# Designing a minibinder against spermine/spermidine acetyltransferase

Our target was spermine/spermidine acetyltransferase from Alteromonadales: MRLVKVTSDQLNELMGWFNSEAELRIWSGPFFNYPFDTQSFKNDLNLDALNSYTLINDEGQMLGFGQYYLREGRCHLGRLVIAPSERGKGLAKVLINLLGEQGKQQFNCDSLSLFVYSHNTHAKTAYEKLGFIQTQYPADMPLDGCIYMTC

We started from this minibinder: GSIEEIVEDMKFDSEEQRLAFILVLKLVEKQGFTMTRRKAELLIERHKKAFRREKAKGLSFEEAVQNVFEEILGMLRA

Predicted structure:
Amino acid sequence: MRLVKVTSDQLNELMGWFNSEAELRIWSGPFFNYPFDTQSFKNDLNLDALNSYTLINDEGQMLGFGQYYLREGRCHLGRLVIAPSERGKGLAKVLINLLGEQGKQQFNCDSLSLFVYSHNTHAKTAYEKLGFIQTQYPADMPLDGCIYMTC
Amino acid sequence: GSIEEIVEDMKFDSEEQRLAFILVLKLVEKQGFTMTRRKAELLIERHKKAFRREKAKGLSFEEAVQNVFEEILGMLRA
């Protein structure tokens, strides 16, 4: 499994992973357009400015997606998602490890961070198992109902 | 444009605050984000306190606009 920069075909596949506004919002927060089209989705991901990668297997099958950028001195992970048909297989750990190692090296930093909605207990528990701990955010929280986690 | 029309329909503390959010949202559009009325209204209502905070620090208008824009950008990417 390896990371590749997201392609237009992969973006179209990613758009198909969200089948309701509720599914989109727990992943994207409140500011993505819904309903979306290809252009609005690309724009709202800020693809031209953010490090945006897909996780693929040896056959080129898209398994997951994520972004990273420097935030508060850490490699901040965002928009993390695993293909619906591939969930429950430990791929979130693989995605986070690969994005995290690449971003820590790129930014010359030693730490990762993310936001997660506190009511998203499955994701929060998964991040805790990966060594993330809830950490006080050093500014006003950008999203209502989210927690900041670091490792 | 569309941003000026959205801002015209909203309440602000001052004309200075109104102008600040016109400029902030134009900066957000220049970053490539799609701007709809819903998104603009949400961004403005959430960040009026941030603009008040920056002005209370004694920052210039331009510094306050830039700081609020950067805070919004961080929120949109979160």
């Amino acid at each position: 499994m390896r990371l590749v920069k997201v392609t237009s075909d992969q973006l179209n596949e990613l758009m198909g992973w969200f089948n309701s506004e509720a599914e989109l919002r727990i992943w994207s927060g409140p500011f993505f357009n819904y309903p979306f089209d290809t252009q609005s989705f690309k724009n709202d991901l800020n693809l031209d400015a953010l490090n945006s990668y897909t996780l693929i297997n040896d056959e080129g099958q898209m398994l997951g997606f994520g972004q990273y950028y420097l935030r508060e001195g850490r490699c901040h992970l965002g928009r993390l998602v695993i293909a619906p048909s591939e969930r429950g297989k430990g791929l979130a750990k693989v995605l986070i490890n690969l994005l995290g190692e690449q971003g820590k090296q790129q930014f010359n930093c030693d730490s990762l961070s993310l936001f997660v909605y506190s009511h998203n207990t499955h994701a929060k528990t998964a991040y805790e198992k990966l060594g993330f701990i809830q950490t006080q955010y050093p500014a006003d929280m950008p999203l209502d109902g989210c927690i900041y986690m670091t490792c | 444009g569309s941003i000026e029309e959205i801002v015209e329909d909203m309440k602000f503390d001052s004309e200075e605050q109104r102008l600040a959010f016109i400029l902030v949202l134009k900066l957000v559009e220049k970053q490539g984000f799609t701007m709809t009325r819903r998104k603009a209204e949400l961004l403005i209502e959430r960040h009026k306190k941030a603009f008040r905070r920056e002005k209370a620090k004694g920052l210039s208008f331009e510094e306050a606009v830039q700081n609020v824009f950067e805070e919004i950008l961080g929120m949109l990417r979160a």

All structures and effects described here came from computational prediction rather than measurement, and real binding may differ.

## Leucine in place of Met75, glutamate in place of Leu76

Predicted affinity with leucine in place of Met75 and glutamate in place of Leu76 stood far below that of the starting design, our incumbent. Both original side chains had rested against the target's Phe31, and the mutant could not be placed reliably. A charge beside that aromatic ring was a plausible culprit, though the substitutions came together.

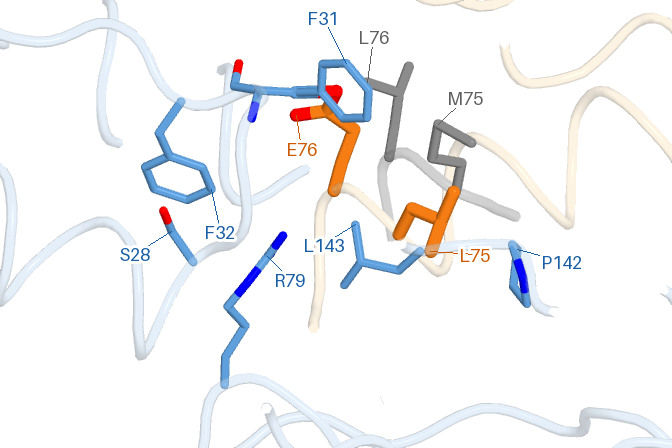
Leucine in place of Met75 and glutamate in place of Leu76, with old side chains gray, new ones orange, and target residues, including Phe31 and Pro142, blue. The close-ups each come from a single predicted structure, whose polar contacts are dashed; the discussion ignores those that don't recur across predictions.

## Glutamate in place of Arg53, methionine in place of Arg77

Glutamate in place of Arg53, with methionine in place of Arg77, greatly weakened predicted affinity. Arg53 had only grazed the target's Asp140, whereas Arg77 had hydrogen-bonded to target Asn46 and lain against Leu50 and Tyr69. No dependable complex emerged. Methionine lacks arginine's polar tip, and glutamate might have repelled Asp140.

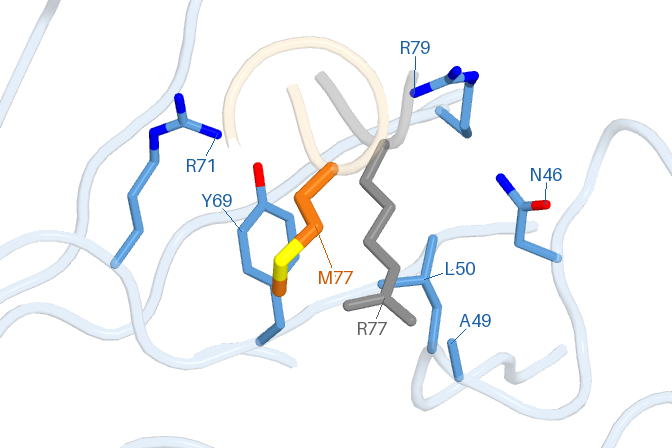
Methionine in place of Arg77, near target Asn46, Leu50 and Tyr69.

## Valine in place of Arg77

The binder with valine in place of Arg77 was a far weaker predicted hit than the incumbent. This substitution alone left its position on the target uncertain. Short, branched valine presumably could supply neither arginine's reach along target Leu50 and Tyr69 nor its hydrogen bond to Asn46.

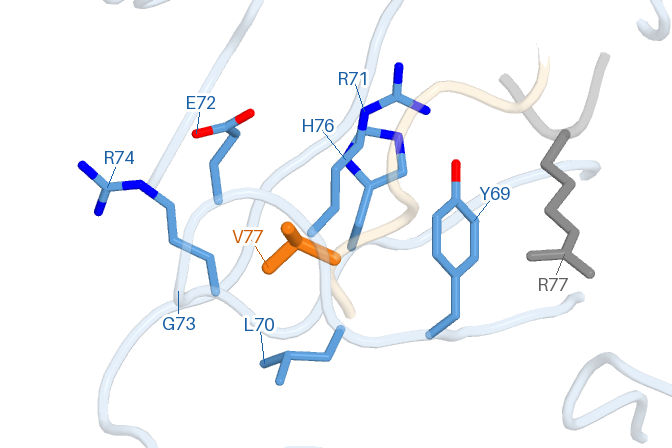
Valine in place of Arg77, overlaid on the incumbent's pose, with target Tyr69, Arg71 and His76.

## Asparagine in place of Thr34

In terms of predicted binding, asparagine in place of Thr34 was neither a gain nor a loss. Threonine, in a binder loop, had hydrogen-bonded to target Asn43. Asparagine kept that partner and added bonds to Asp44 and the backbone of Ser40. The extra bonds brought no evident benefit, and threonine stayed.

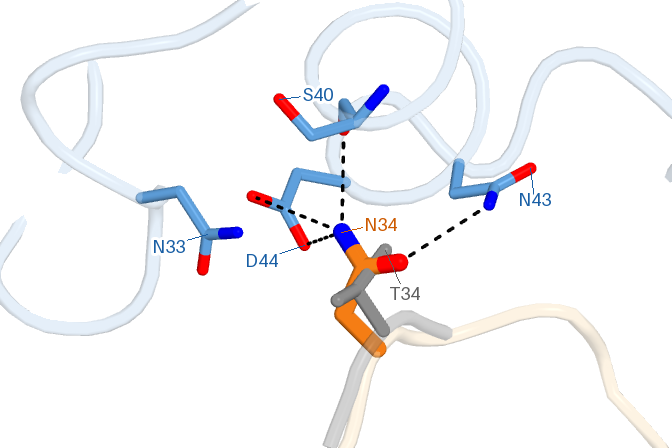
Asparagine in place of Thr34, near target Ser40, Asn43 and Asp44.

## Glycine in place of Arg46

With glycine in place of Arg46, modelled affinity fell sharply. Arginine, on the binder's third helix, had formed a salt bridge with target Asp144, and the mutant found no convincing fit. Glycine removed the whole side chain and may also have loosened the helix, so we could not simply blame the missing bridge.

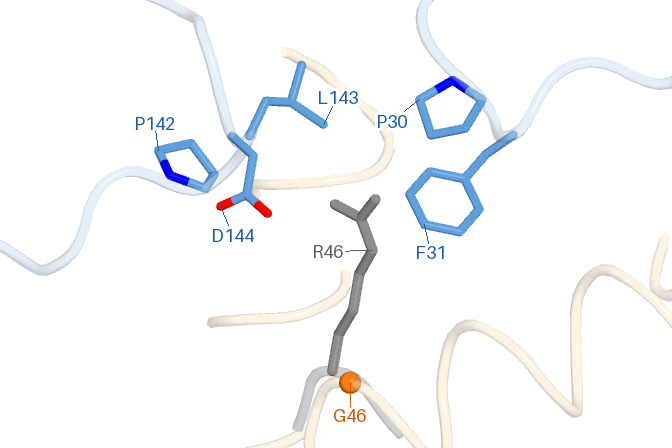
Glycine in place of Arg46, near target Phe31, Pro142 and Asp144.

## Valine in place of Phe33

Valine in place of Phe33 yielded a binder expected to grip the target far less firmly. The phenylalanine ring had extended from the binder's loop to lie against target Asp44 and Asn46. The mutant's placement was unreliable, perhaps because valine was too small to cover that surface.

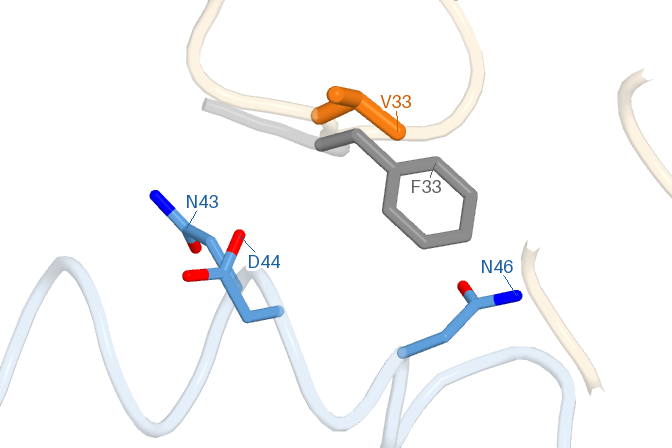
Valine in place of Phe33, near target Asn43, Asp44 and Asn46.

## Asparagine in place of Gln31, tyrosine in place of Phe33

Computed affinity with asparagine in place of Gln31 and tyrosine in place of Phe33 stood above the incumbent's. Position 31, on the second helix, kept its backbone hydrogen bond to target Asn46, and tyrosine preserved the ring against Asp44 and Asn46. Elsewhere, the binder's Leu43 lost contact with target Phe31, and its Arg46 lost the salt bridge. These contacts did not explain the gain, but both substitutions were carried forward in the new incumbent.

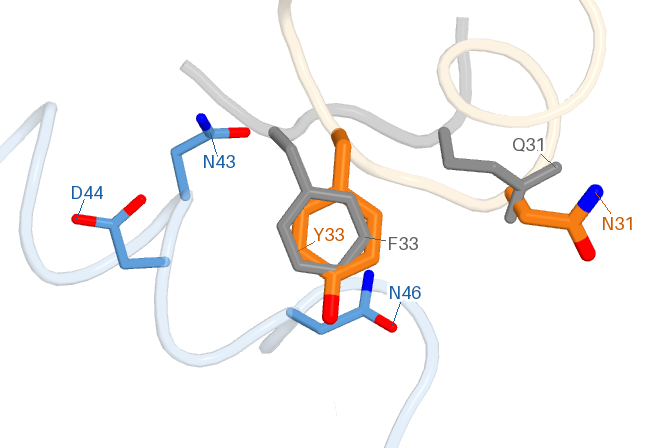
Asparagine in place of Gln31 and tyrosine in place of Phe33, near target Asp44 and Asn46.

## Alanine in place of Tyr33, arginine in place of Ala78

Alanine in place of Tyr33, with arginine in place of Ala78, severely weakened predicted affinity. The binder's terminal alanine had nestled against target Phe115, Pro142 and Leu143, its backbone bonded to Arg79. No trustworthy arrangement remained. Adding bulk and charge to that hydrophobic patch, removing the ring at position 33, or both could have been responsible.

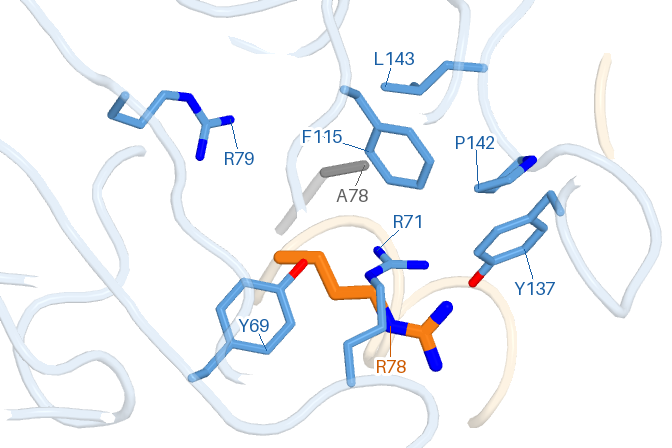
Arginine in place of Ala78, near target Arg79, Phe115 and Leu143.

## Glutamate in place of Asn31, lysine in place of Glu45

The mutant with glutamate in place of Asn31 and lysine in place of Glu45 was a weaker predicted hit than the incumbent. The backbone bond from position 31 to target Asn46 survived, and position 45 had no consistent target contact in either form. Bonds shifted around the binder's Thr34 and Arg38, without clearly explaining the loss.

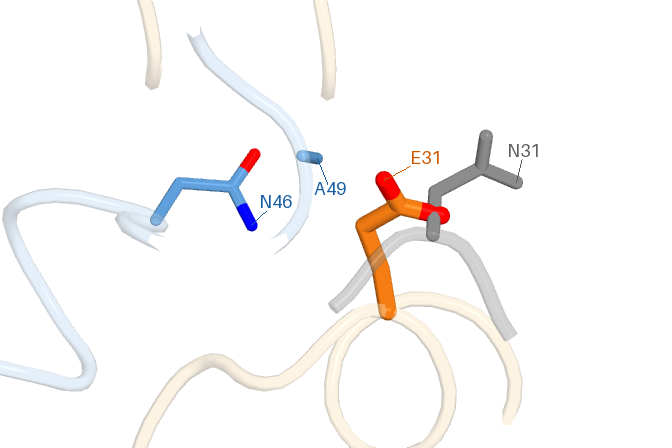
Glutamate in place of Asn31, near target Asn46 and Ala49.

## Asparagine in place of Lys39, tryptophan in place of Arg77

For modelled binding, asparagine in place of Lys39 with tryptophan in place of Arg77 was a large step backward. Lys39 had made a salt bridge to target Asp44 and a hydrogen bond to the Phe31 backbone, while Arg77 had engaged Asn46, Leu50 and Tyr69. The mutant had no well-defined position. Neutral asparagine could not retain the bridge, and rigid tryptophan may have fitted poorly where flexible arginine had lain.

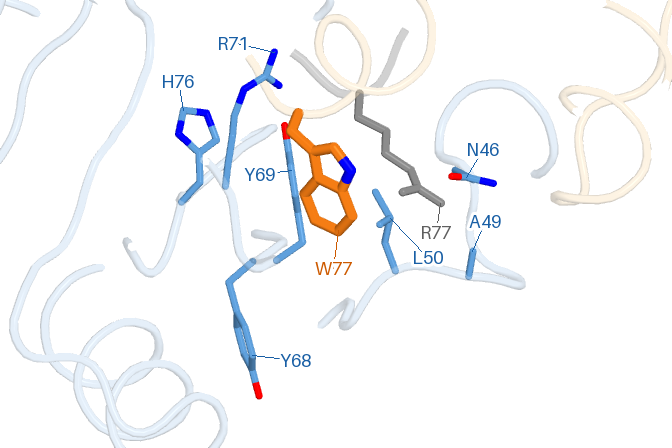
Tryptophan in place of Arg77, overlaid on the incumbent's pose, with target Asn46, Leu50 and Tyr69.

## Phenylalanine in place of His47

With phenylalanine in place of His47, predicted affinity rose greatly. Yet neither residue touched the target consistently. Elsewhere, the binder's Arg38 regained a hydrogen bond to the backbone of target Pro30, and its Thr34 again bonded to Asn43 through the side chain, while its Lys39 and Arg46 lost contacts with target Phe31. The effect was probably indirect, perhaps from a more hydrophobic ring steadying the third helix. This mutant became the incumbent.

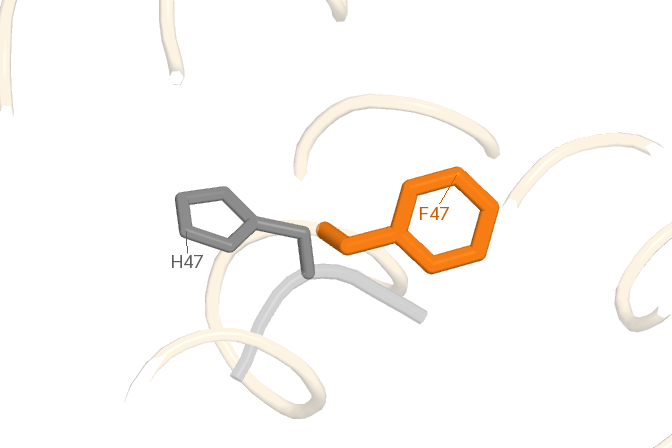
Phenylalanine in place of His47, with no target residue near enough to show.

## Alanine in place of Leu43, lysine in place of Arg46

Alanine in place of Leu43 and lysine in place of Arg46 yielded a binder expected to grip about as firmly as the incumbent. Alanine still touched target Phe31. Lysine, long and positive like arginine, kept a hydrogen bond to the backbone of target Met141 and added a salt bridge to Asp144. Neither substitution was kept.

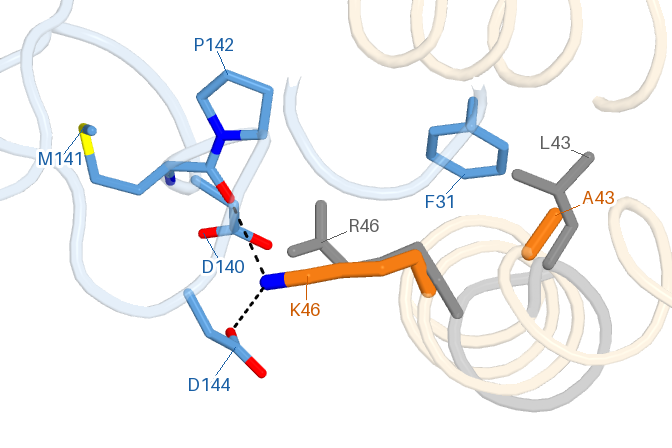
Alanine in place of Leu43 and lysine in place of Arg46, near target Phe31, Met141 and Asp144.

## Histidine in place of Leu43, leucine in place of Ala78

Predicted affinity with histidine in place of Leu43 and leucine in place of Ala78 stood far below the incumbent's. Histidine still met target Phe31, and leucine still met Phe115, Pro142 and Leu143, but the terminal backbone bond moved from target Arg79 to His76. The bulkier leucine may have displaced the binder's end, although polar histidine could also have contributed.

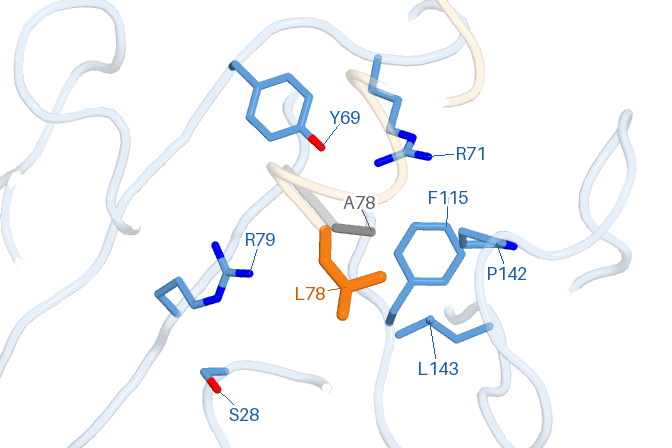
Leucine in place of Ala78, near target Arg79, Phe115, Pro142 and Leu143.

## Valine in place of Met75

Valine in place of Met75 left computed affinity essentially as it was. From the fourth helix, both side chains lay against target Phe31 and Pro142, suggesting that a smaller hydrophobic residue sufficed. Methionine stayed.

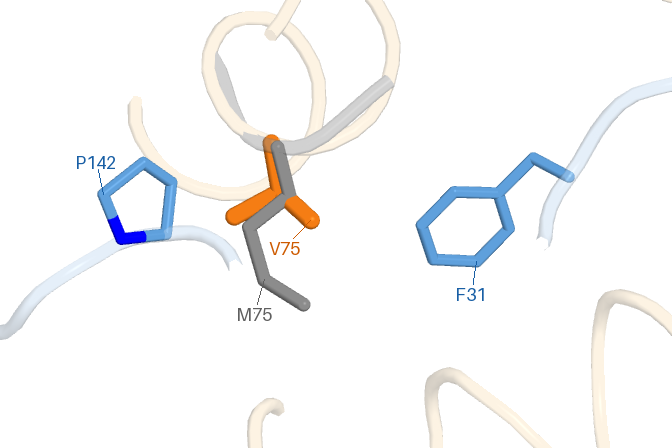
Valine in place of Met75, near target Phe31 and Pro142.

## Valine in place of Ile3

The binder with valine in place of Ile3 was predicted to be a hit comparable to the incumbent. Neither residue, on the first helix, made lasting contact with the target, and this conservative substitution was not retained.

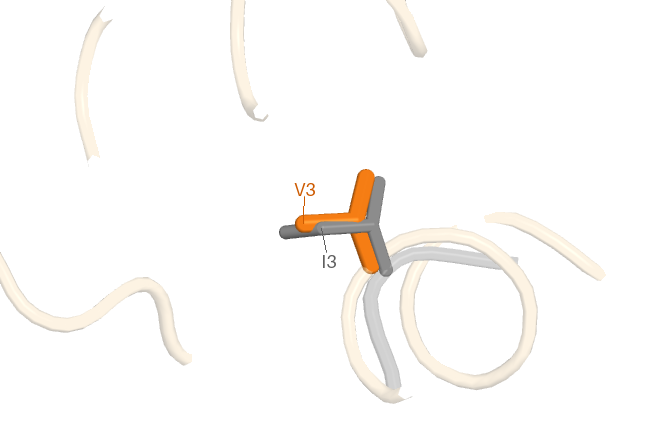
Valine in place of Ile3, with no target residue close enough to appear.

## Phenylalanine in place of Tyr33

In terms of expected binding, phenylalanine in place of Tyr33 was neither an advance nor a setback. Tyrosine had by now acquired a hydrogen bond to target Asn46. Phenylalanine lost it but still covered Asp44 and Asn46, so the ring seemed to matter more than the hydroxyl. Tyrosine remained.

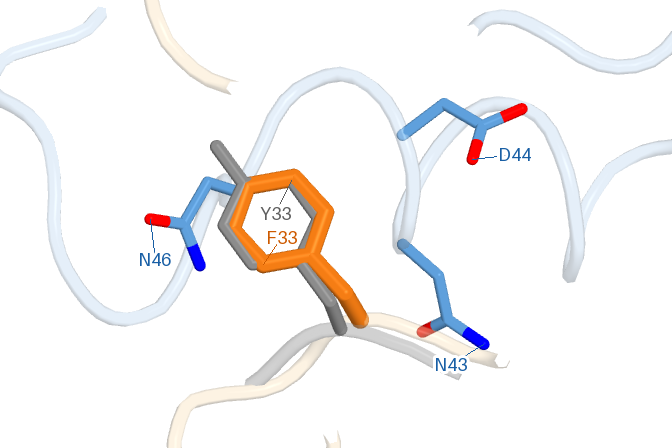
Phenylalanine in place of Tyr33, near target Asp44 and Asn46.

## Asparagine in place of Thr34, revisited

With asparagine in place of Thr34 in this incumbent, predicted affinity stayed about where it was. This time asparagine merely brushed target Asn43, where threonine had made a hydrogen bond. Neither adding nor removing bonds here had mattered much, and threonine stayed.

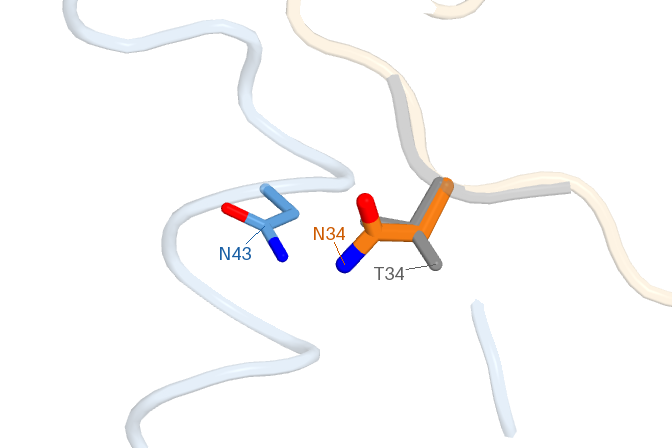
Asparagine in place of Thr34, beside target Asn43.

## What this target wanted from a binder

The best design, predicted to bind far better than the start, carried asparagine in place of Gln31, tyrosine in place of Phe33 and phenylalanine in place of His47: GSIEEIVEDMKFDSEEQRLAFILVLKLVEKNGYTMTRRKAELLIERFKKAFRREKAKGLSFEEAVQNVFEEILGMLRA

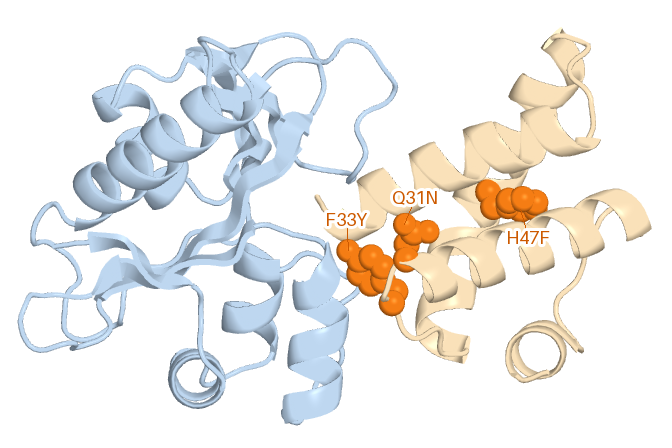
The final complex, with the target pale blue, the binder pale orange and the substituted side chains as orange spheres.

The predictions favored an aromatic ring at binder position 33, against target Asp44 and Asn46, and arginine at 77, along target Asn46, Leu50 and Tyr69. They favored a long, positive side chain at 46, with or without a salt bridge, and phenylalanine at 47, outside the direct contacts. The best design also kept hydrophobic residues at 42, 43, 75 and 76 around target Phe31, lysine at 39 opposite target Asp44, and a small alanine at 78. Positions 34 and 75 allowed some latitude.

The predictions disfavored valine at 33 or 77 and glycine at 46. Glutamate at 76, asparagine at 39 and bulky residues at 78 also looked worth avoiding, although each was seen only alongside another substitution.